# Side-chain changes in a nanobody modelled against a MafI family immunity protein

The site on this MafI family immunity protein from Actinomycetes posed a mixed chemical problem. Its largely helical surface combined small apolar residues and a tryptophan with several carboxylates and a lysine, so a binder had to cover hydrophobic surface without stranding the charges beside it. All structures here were computed, and every statement about binding rests on a prediction for the interface rather than on a measurement.

Target sequence: MSPEEYLGAVKAVAWEAADYLPAERLAEVHSLIDHGEPAEGLCSLAWAIVNEQVQVPAALINAIYEFTAEVIEDEFMPTDLRKFQLSDGGR

Starting nanobody (VHH): QVQLQESGGGLVQAGGSLRLSCAASGYTDSIDIMGWYRQAPGKEREFVAAISWSGGTYYADSVKGRFTISRDNAKNTVYLQMNSLKPEDTAVYYCAAGLKDQVSLQYWGQGTQVTVSS

Predicted starting complex, target first:
Amino acid sequence: MSPEEYLGAVKAVAWEAADYLPAERLAEVHSLIDHGEPAEGLCSLAWAIVNEQVQVPAALINAIYEFTAEVIEDEFMPTDLRKFQLSDGGR
Amino acid sequence: QVQLQESGGGLVQAGGSLRLSCAASGYTDSIDIMGWYRQAPGKEREFVAAISWSGGTYYADSVKGRFTISRDNAKNTVYLQMNSLKPEDTAVYYCAAGLKDQVSLQYWGQGTQVTVSS
């Protein structure tokens, strides 16, 4: 994946996140992406999901892990992100 | 100011294909991302697919492998190729666009109906 394609995919993930998170929580995410730190932006998004305790689709969480792997060390990622995966009609 | 116009919706049998188009007009130089959402009767709007100006794509799990989003940057137009359509894909499909540096501000089209008969 080219750096340009990587950046674009990260932007698309962050764009979907607007359905689940308030704009003020996404401001840092987009600032990081727009200033050449796309993986750090997704790390910030992961923490926003956890801190806001919002449920998001599995595909969004999978994309966060995919696009932060090999760039963001595990210690900087929240350990409980998967707890916020949407369940299909769950309780 | 950005205006979005969808086209290509219609009635199709299950297993069939449709191609949606969305043309952007107005102040299009600031568009950074375009995508598709859909809303079925009695359900909440849901994300379908998005493509950035640089060509990166992202899809909802329910459409991966069946739908392909693409963009013609010279025409400020985004396309959604929908293959292997199912009755569950029946919805109004909305085009949306996000601006560079203003990600909380989204522009929306009026929607185009897609109906998949069994």

Residues were numbered sequentially along each chain, without an antibody numbering scheme. Changes always refer to the binder. Each mutant was made from, and compared with, the best design up to that point, called the baseline.

In the starting model, target Trp15 lay among binder Ile33, Tyr37, Phe47, Ala50, Ala96 and Gln106. CDR2 ran along the target from Glu4 to Glu16, while CDR3 reached target His30.

## 1. Ser52Gln/Ser54Arg

Where Ser52Gln/Ser54Arg was made, predicted affinity slipped. In the baseline, these CDR2 serines sat close to the target helix: Ser52 rested on Gly8, and Ser54 touched Glu4 and hydrogen-bonded to the backbone of Glu4 and Gly8. The mutant could not be placed reliably. A helical glycine allows a close approach, which longer side chains may have prevented, although neither change could be blamed individually.

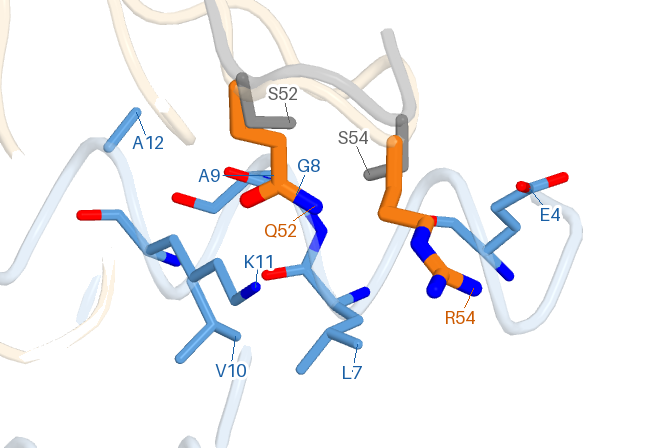
Ser52Gln/Ser54Arg overlaid on the baseline pose near target Glu4, Gly8 and Lys11, with old side chains in gray, new ones in orange and target residues in blue. Dashes in these pictures mark polar contacts in a single prediction; the description keeps to bonds found in a majority of the models.

## 2. Asp32Gln/Gly56Gln

The next mutant was Asp32Gln/Gly56Gln, and its predicted affinity for the target worsened. Asp32 in CDR1 had formed a salt bridge with target Lys11, while Gly56 in CDR2 had only grazed Glu5, Gly8 and Ala9. No dependable binding geometry emerged. Removing the charge and adding bulk beside the helix were both plausible causes.

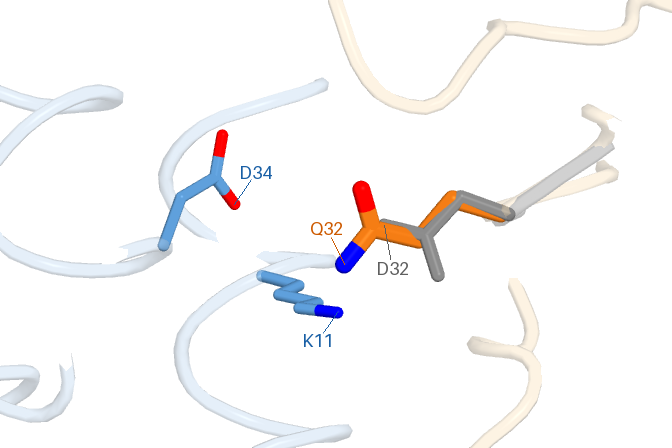
Asp32Gln overlaid on the baseline pose, with target Lys11 and Asp34.

## 3. Ala96Trp/Gly98Val

Modelled binding with Ala96Trp/Gly98Val worsened. Both CDR3 positions faced target Trp15, Ala96 in direct contact and Gly98 at the margin. The mutant's orientation on the target was uncertain. Larger apolar groups can bury more of an indole ring, but here they probably took up space that the ring itself needed.

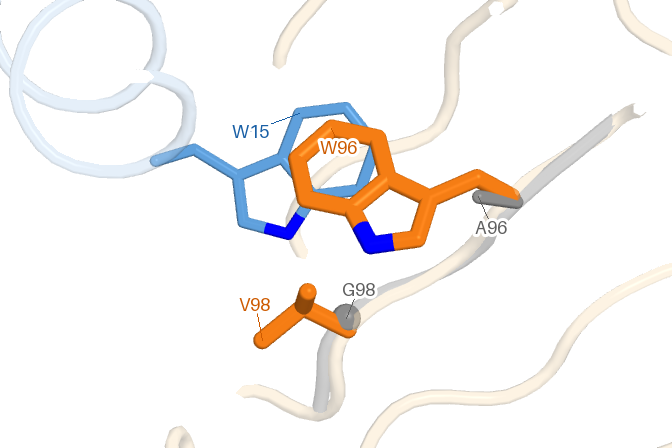
Ala96Trp/Gly98Val overlaid on the baseline pose beside target Trp15.

## 4. Tyr58His/Val103Tyr

Upon Tyr58His/Val103Tyr, the complex was predicted to form more readily. In CDR2, His58 kept the tyrosine's contacts with target Ala12, Val13, Glu16 and Ala59, including the hydrogen bond to Glu16, but lost the bond to the Leu60 backbone. Histidine thus still supplied a flat ring and a donor for the carboxylate. In CDR3, Tyr103 lay against target His30, as valine had. These contacts did not explain the gain or show which change produced it. Both changes entered the baseline.

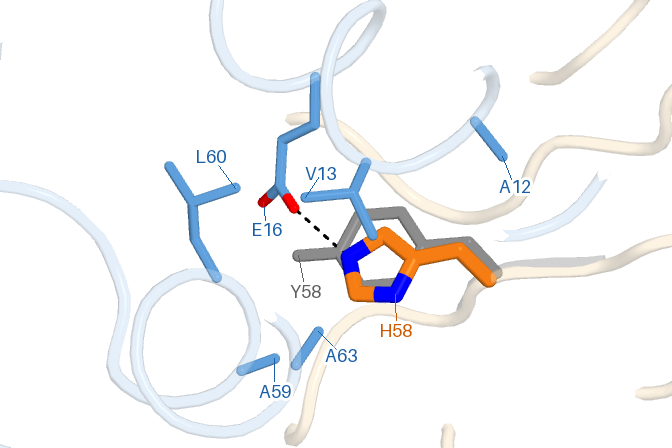
Tyr58His among target Ala12, Val13, Glu16, Ala59 and Leu60.

## 5. Ala50Ser/Gly56Tyr

With Ala50Ser/Gly56Tyr in place, the prediction was that binding would be compromised. In CDR2, Ser50 stayed against target Trp15, and Tyr56 made new contacts with Ala9, Ala12 and Phe67. Binder Tyr103 also reached target Lys11 and Ile33. However, binder Ser54 lost its packing against Glu4, and His58 drew away from Val13 and Ala59. The added ring may have displaced CDR2, or the serine hydroxyl may have suited the indole less well than a plain methyl group.

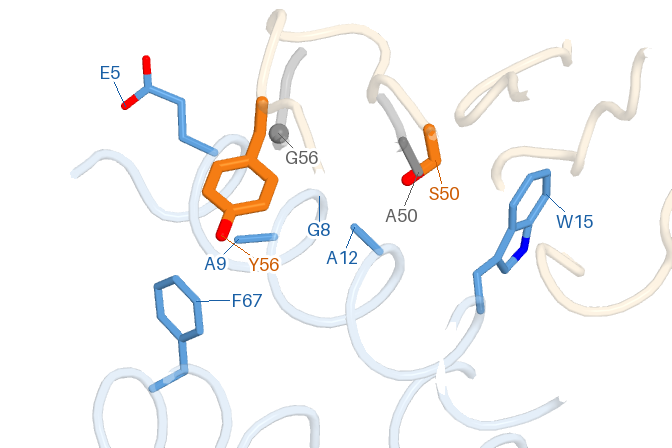
Ala50Ser/Gly56Tyr with target Ala9, Ala12, Trp15 and Phe67.

## 6. Gly55Arg/Gln102Ser

Under Gly55Arg/Gln102Ser, the modelled interface became stronger. Neither position 55 in CDR2 nor position 102 in CDR3 touched the target consistently, before or after. Elsewhere, framework Tyr37 gained a hydrogen bond to target Asp19. Added positive charge near an acidic surface, or altered loop conformations, might have helped, but direct contacts offered no explanation. The pair was carried forward.

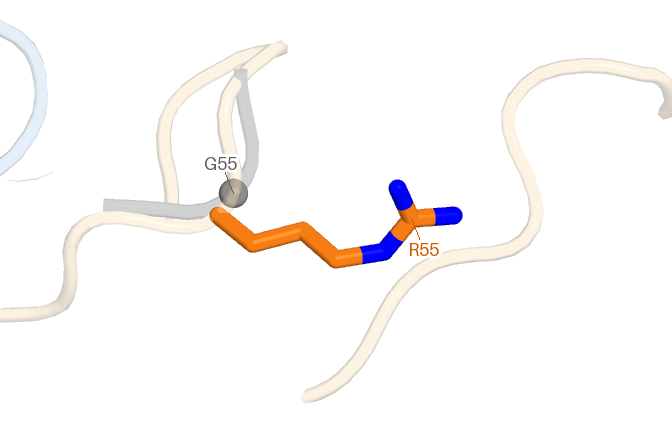
Gly55Arg, with no target residue near enough to be drawn.

## 7. Asp32Asn

Where Asp32Asn was made, computed affinity fell steeply. The salt bridge from binder Asp32 to target Lys11 was no longer possible, and the complex could not be modelled with confidence. Asparagine nearly matches aspartate in size and shape, so this single change pointed to the negative charge as the important property. That reading also fitted mutant 2, which had a neutral glutamine here.

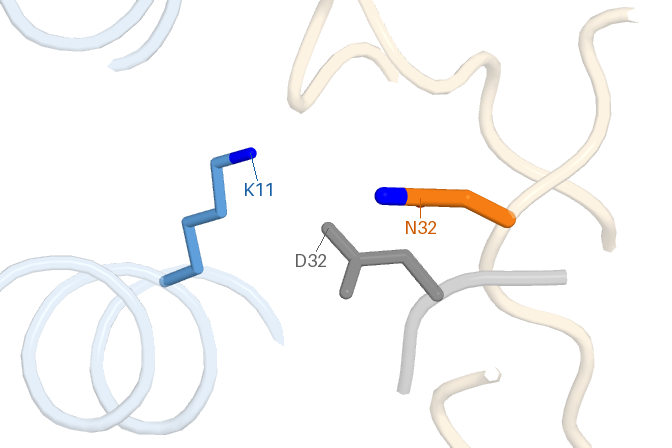
Asp32Asn beside target Lys11.

## 8. Ile33Trp/Tyr103Thr

For Ile33Trp/Tyr103Thr, predicted affinity for the target worsened greatly. Binder Ile33 in CDR1 had fitted against target Lys11, Ala12 and Trp15. In this baseline, Tyr103 had contacted Lys11, Ala14 and His30 and hydrogen-bonded to Asp34. No reliable arrangement was found for the mutant. Tryptophan may have overfilled the space beside target Trp15, but the simultaneous loss of the tyrosine left the cause open.

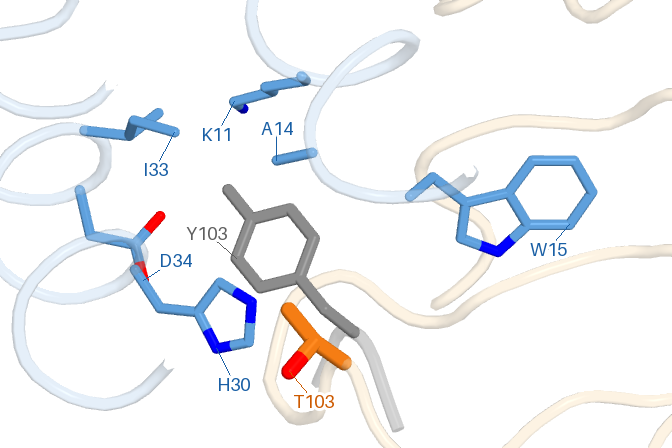
Tyr103Thr overlaid on the baseline pose near target Lys11, Ala14, His30 and Asp34.

## 9. Gly35Lys/Ala50Gln

Modelled binding with Gly35Lys/Ala50Gln was much poorer. Gly35 in CDR1 had skirted target Trp15, and Ala50 in CDR2 had lain directly against it. The mutant's placement was unresolved. Long polar side chains probably crowded the indole, and burying them would also have cost favorable interactions with water.

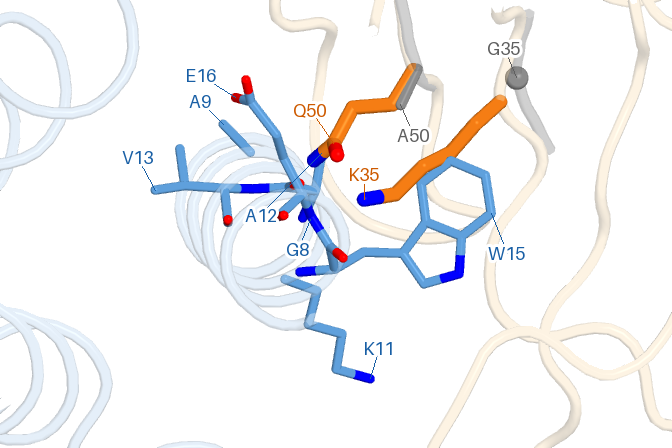
Gly35Lys/Ala50Gln overlaid on the baseline pose near target Ala12, Trp15 and Glu16.

## 10. Ala97Trp/Tyr103His

Upon Ala97Trp/Tyr103His, the complex was expected to form far less readily. Ala97 in CDR3 had made only glancing contact with target Trp15, while Tyr103 had spanned Lys11, Ala14, His30 and Asp34. The prediction gave no trustworthy pose from which to read new contacts. A bulky indole might have distorted the base of CDR3, and the shorter, more polar histidine might have fitted less well at position 103.

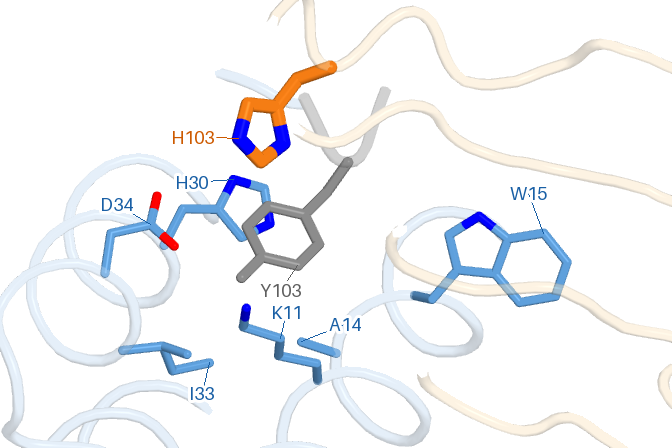
Tyr103His overlaid on the baseline pose near target Lys11, His30 and Asp34.

## 11. Tyr103Phe

With Tyr103Phe in place, the prediction was that binding would be weakened. The ring kept its contacts with target Lys11, Ala14 and His30 and also lay against target Ile33 and Asp34, but it could no longer hydrogen-bond to Asp34. Nearby, binder Leu105 replaced Gln106 against Trp15. The result suggested that an aromatic ring next to this carboxylate was better tolerated when it carried a hydroxyl.

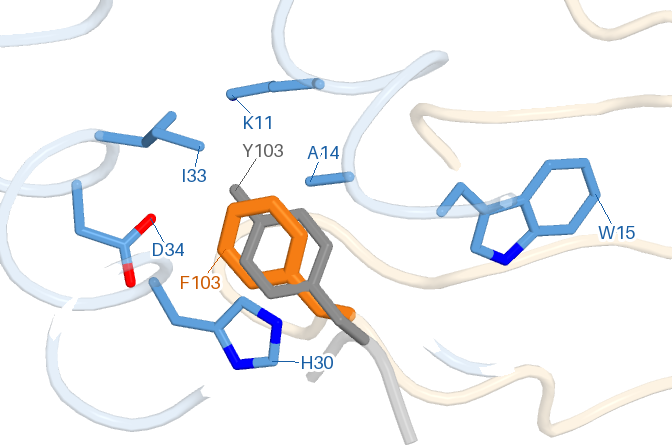
Tyr103Phe among target Lys11, Ala14, His30, Ile33 and Asp34.

## 12. Ala50Thr/Tyr103Asn

Under Ala50Thr/Tyr103Asn, the predicted interface became much weaker. The changes affected Ala50, against target Trp15, and Tyr103, between Lys11, His30 and Asp34, and the mutant could not be positioned with any certainty. Threonine added a branch and a hydroxyl beside the indole, while asparagine gave up most of the tyrosine's apolar surface. Either could have been responsible.

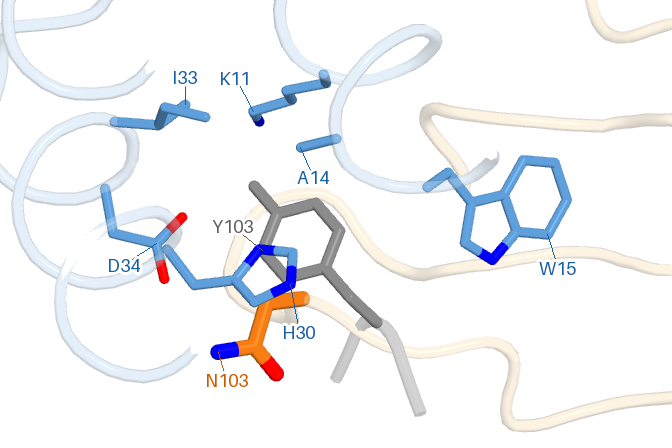
Tyr103Asn near target Lys11, Ala14, His30 and Asp34.

## 13. Tyr103Val

Where Tyr103Val was made, predicted affinity climbed sharply. The change restored the starting residue, now alongside Arg55, His58 and Ser102. Valine gave up the contact with target Ala14 but nestled against target Lys11, His30 and Ile33, and backbone hydrogen bonds linked it to Trp15 and Asp34. The compact side chain probably let CDR3 settle closer, keeping a polar link to Asp34 without a hydroxyl.

The rest of the interface also shifted. Binder Tyr37 left Asp19 and hydrogen-bonded to the Trp15 backbone, Phe47 gained a backbone hydrogen bond with Asp19, and Ala50 reached Ala12. Binder Ser54 lost its bond to the Glu4 backbone. This mutant became the baseline, showing that a residue replaced in a favorable pair of changes can be worth testing again.

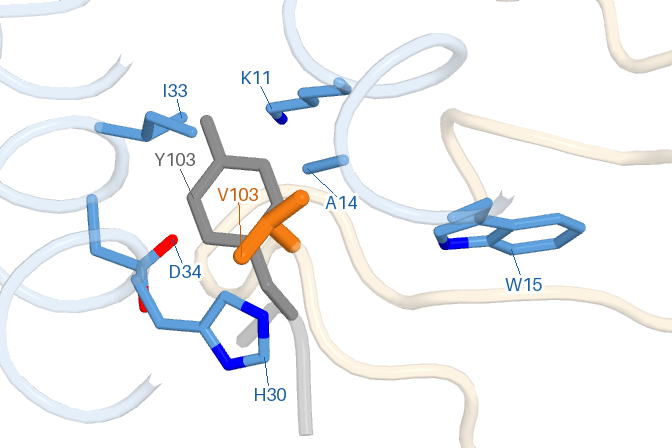
Tyr103Val, with the old binder overlaid on the new pose, near target Lys11, Trp15, His30, Ile33 and Asp34.

## 14. Ile33Val/Gly98Ser

Next came Ile33Val/Gly98Ser, for which computed affinity for the target worsened. Binder Val33 retained target Lys11 and Trp15 but fell short of Ala12, while Ser98 touched Trp15 more fully than glycine had. Binder Ser54 regained its bond to the Glu4 backbone, and Val103 lost contact with target Ile33. Reduced apolar packing may have outweighed the gains, although the two changes were not separated.

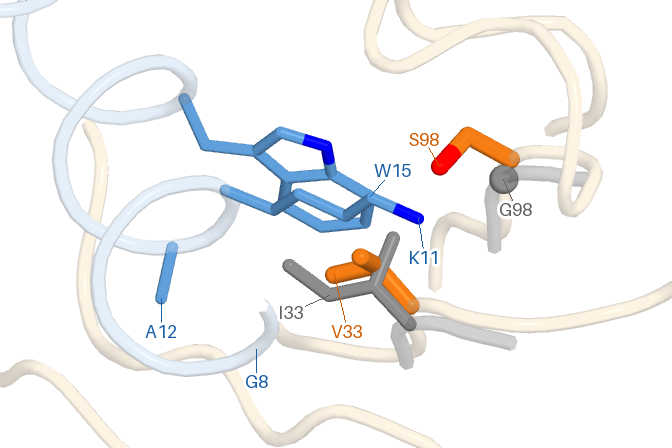
Ile33Val/Gly98Ser with target Lys11, Ala12 and Trp15.

## 15. Ser54Gly

Predicted binding with Ser54Gly worsened. Binder Ser54 had rested against target Glu4, whereas glycine merely brushed Glu4 and Glu5. This small contact at the edge of the site therefore appeared useful, though extra flexibility in CDR2 might also have contributed to the loss.

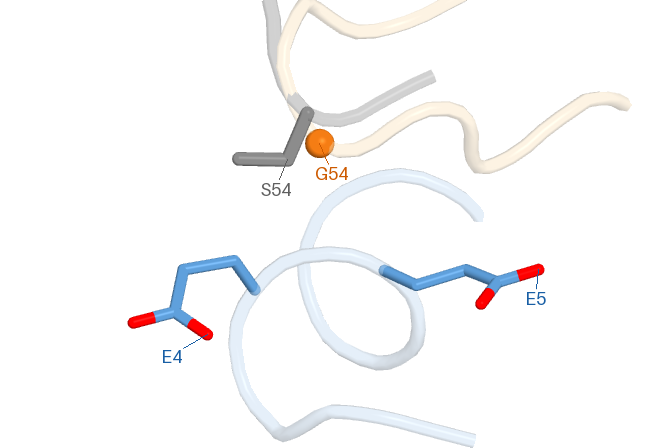
Ser54Gly beside target Glu4 and Glu5.

## 16. Ile33Val/Ser54Gly

Upon Ile33Val/Ser54Gly, the complex was predicted to form much less readily. Gly54 again made only faint contact with target Glu4 and Glu5. Binder Val33 kept Trp15 but lost both Lys11 and Ala12. In addition, binder Ala50 lost target Ala12, and framework Asp61 no longer packed against target Ala58. The drop exceeded that for Ser54Gly alone, suggesting that the extra carbon of isoleucine helped seat the binder on the helix, at least when Ser54 was absent.

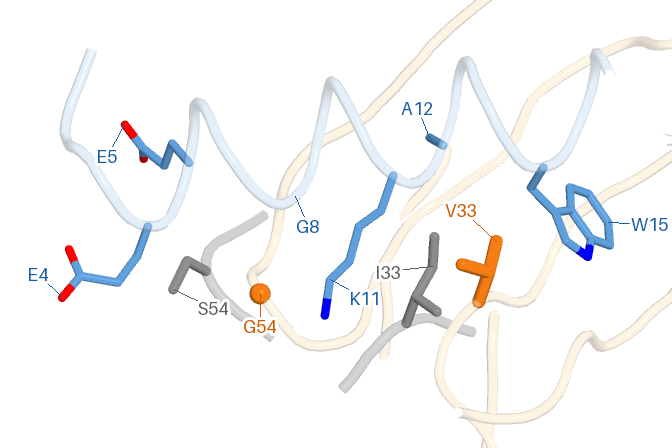
Ile33Val/Ser54Gly with target Glu4, Glu5, Lys11, Ala12 and Trp15.

## 17. Arg55Tyr/His58Met

With Arg55Tyr/His58Met in place, the prediction was that binding would be severely compromised. Binder Arg55 had lain at the fringe of target Glu5, while His58 had covered Ala12, Val13 and Ala59 and hydrogen-bonded to Glu16. The model did not settle on a credible complex. Methionine could not donate that hydrogen bond, and tyrosine removed a positive charge near acidic residues, so either change may have mattered.

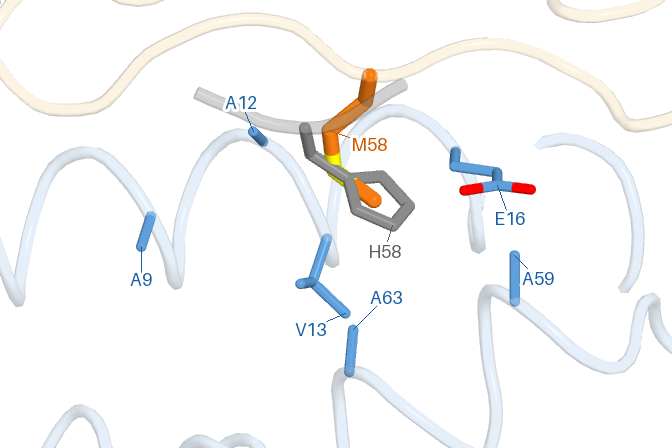
His58Met near target Ala12, Val13, Glu16 and Ala59.

## Final design and preferences of the target

Mutant 13 was the best design overall. It differed from the start by Gly55Arg/Tyr58His/Gln102Ser, had a confidently modelled interface and was predicted to bind far better.

Final sequence: QVQLQESGGGLVQAGGSLRLSCAASGYTDSIDIMGWYRQAPGKEREFVAAISWSRGTHYADSVKGRFTISRDNAKNTVYLQMNSLKPEDTAVYYCAAGLKDSVSLQYWGQGTQVTVSS

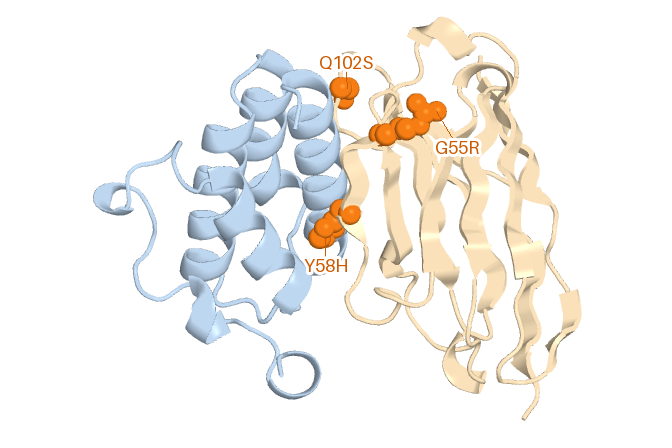
The whole final complex, with the target in pale blue, the binder in pale orange and side chains that differ from the start as orange spheres.

The predictions favored a close, mostly apolar fit around target Trp15, formed by binder Ile33, Tyr37, Phe47, Ala50, Ala96 and Leu105. Isoleucine appeared to be the suitable size at position 33. Every mutant that enlarged binder position 35, 50, 96, 97 or 98 was predicted to bind less well, although each carried a second change.

Around this core, single changes gave the clearest guidance. The models favored a carboxylate at binder position 32 for target Lys11, serine over glycine at 54 against Glu4, and compact valine over an aromatic ring at 103, beside target His30 and Ile33. Paired changes gave weaker support for a hydrogen-bonding ring at binder position 58 facing Glu16, and for small residues at 52 and 56. Arg55 and Ser102 were favored together, for reasons that remained unclear. Above all, the predictions argued against neutralizing binder Asp32, crowding target Trp15, or trimming side chains that already met the target helix.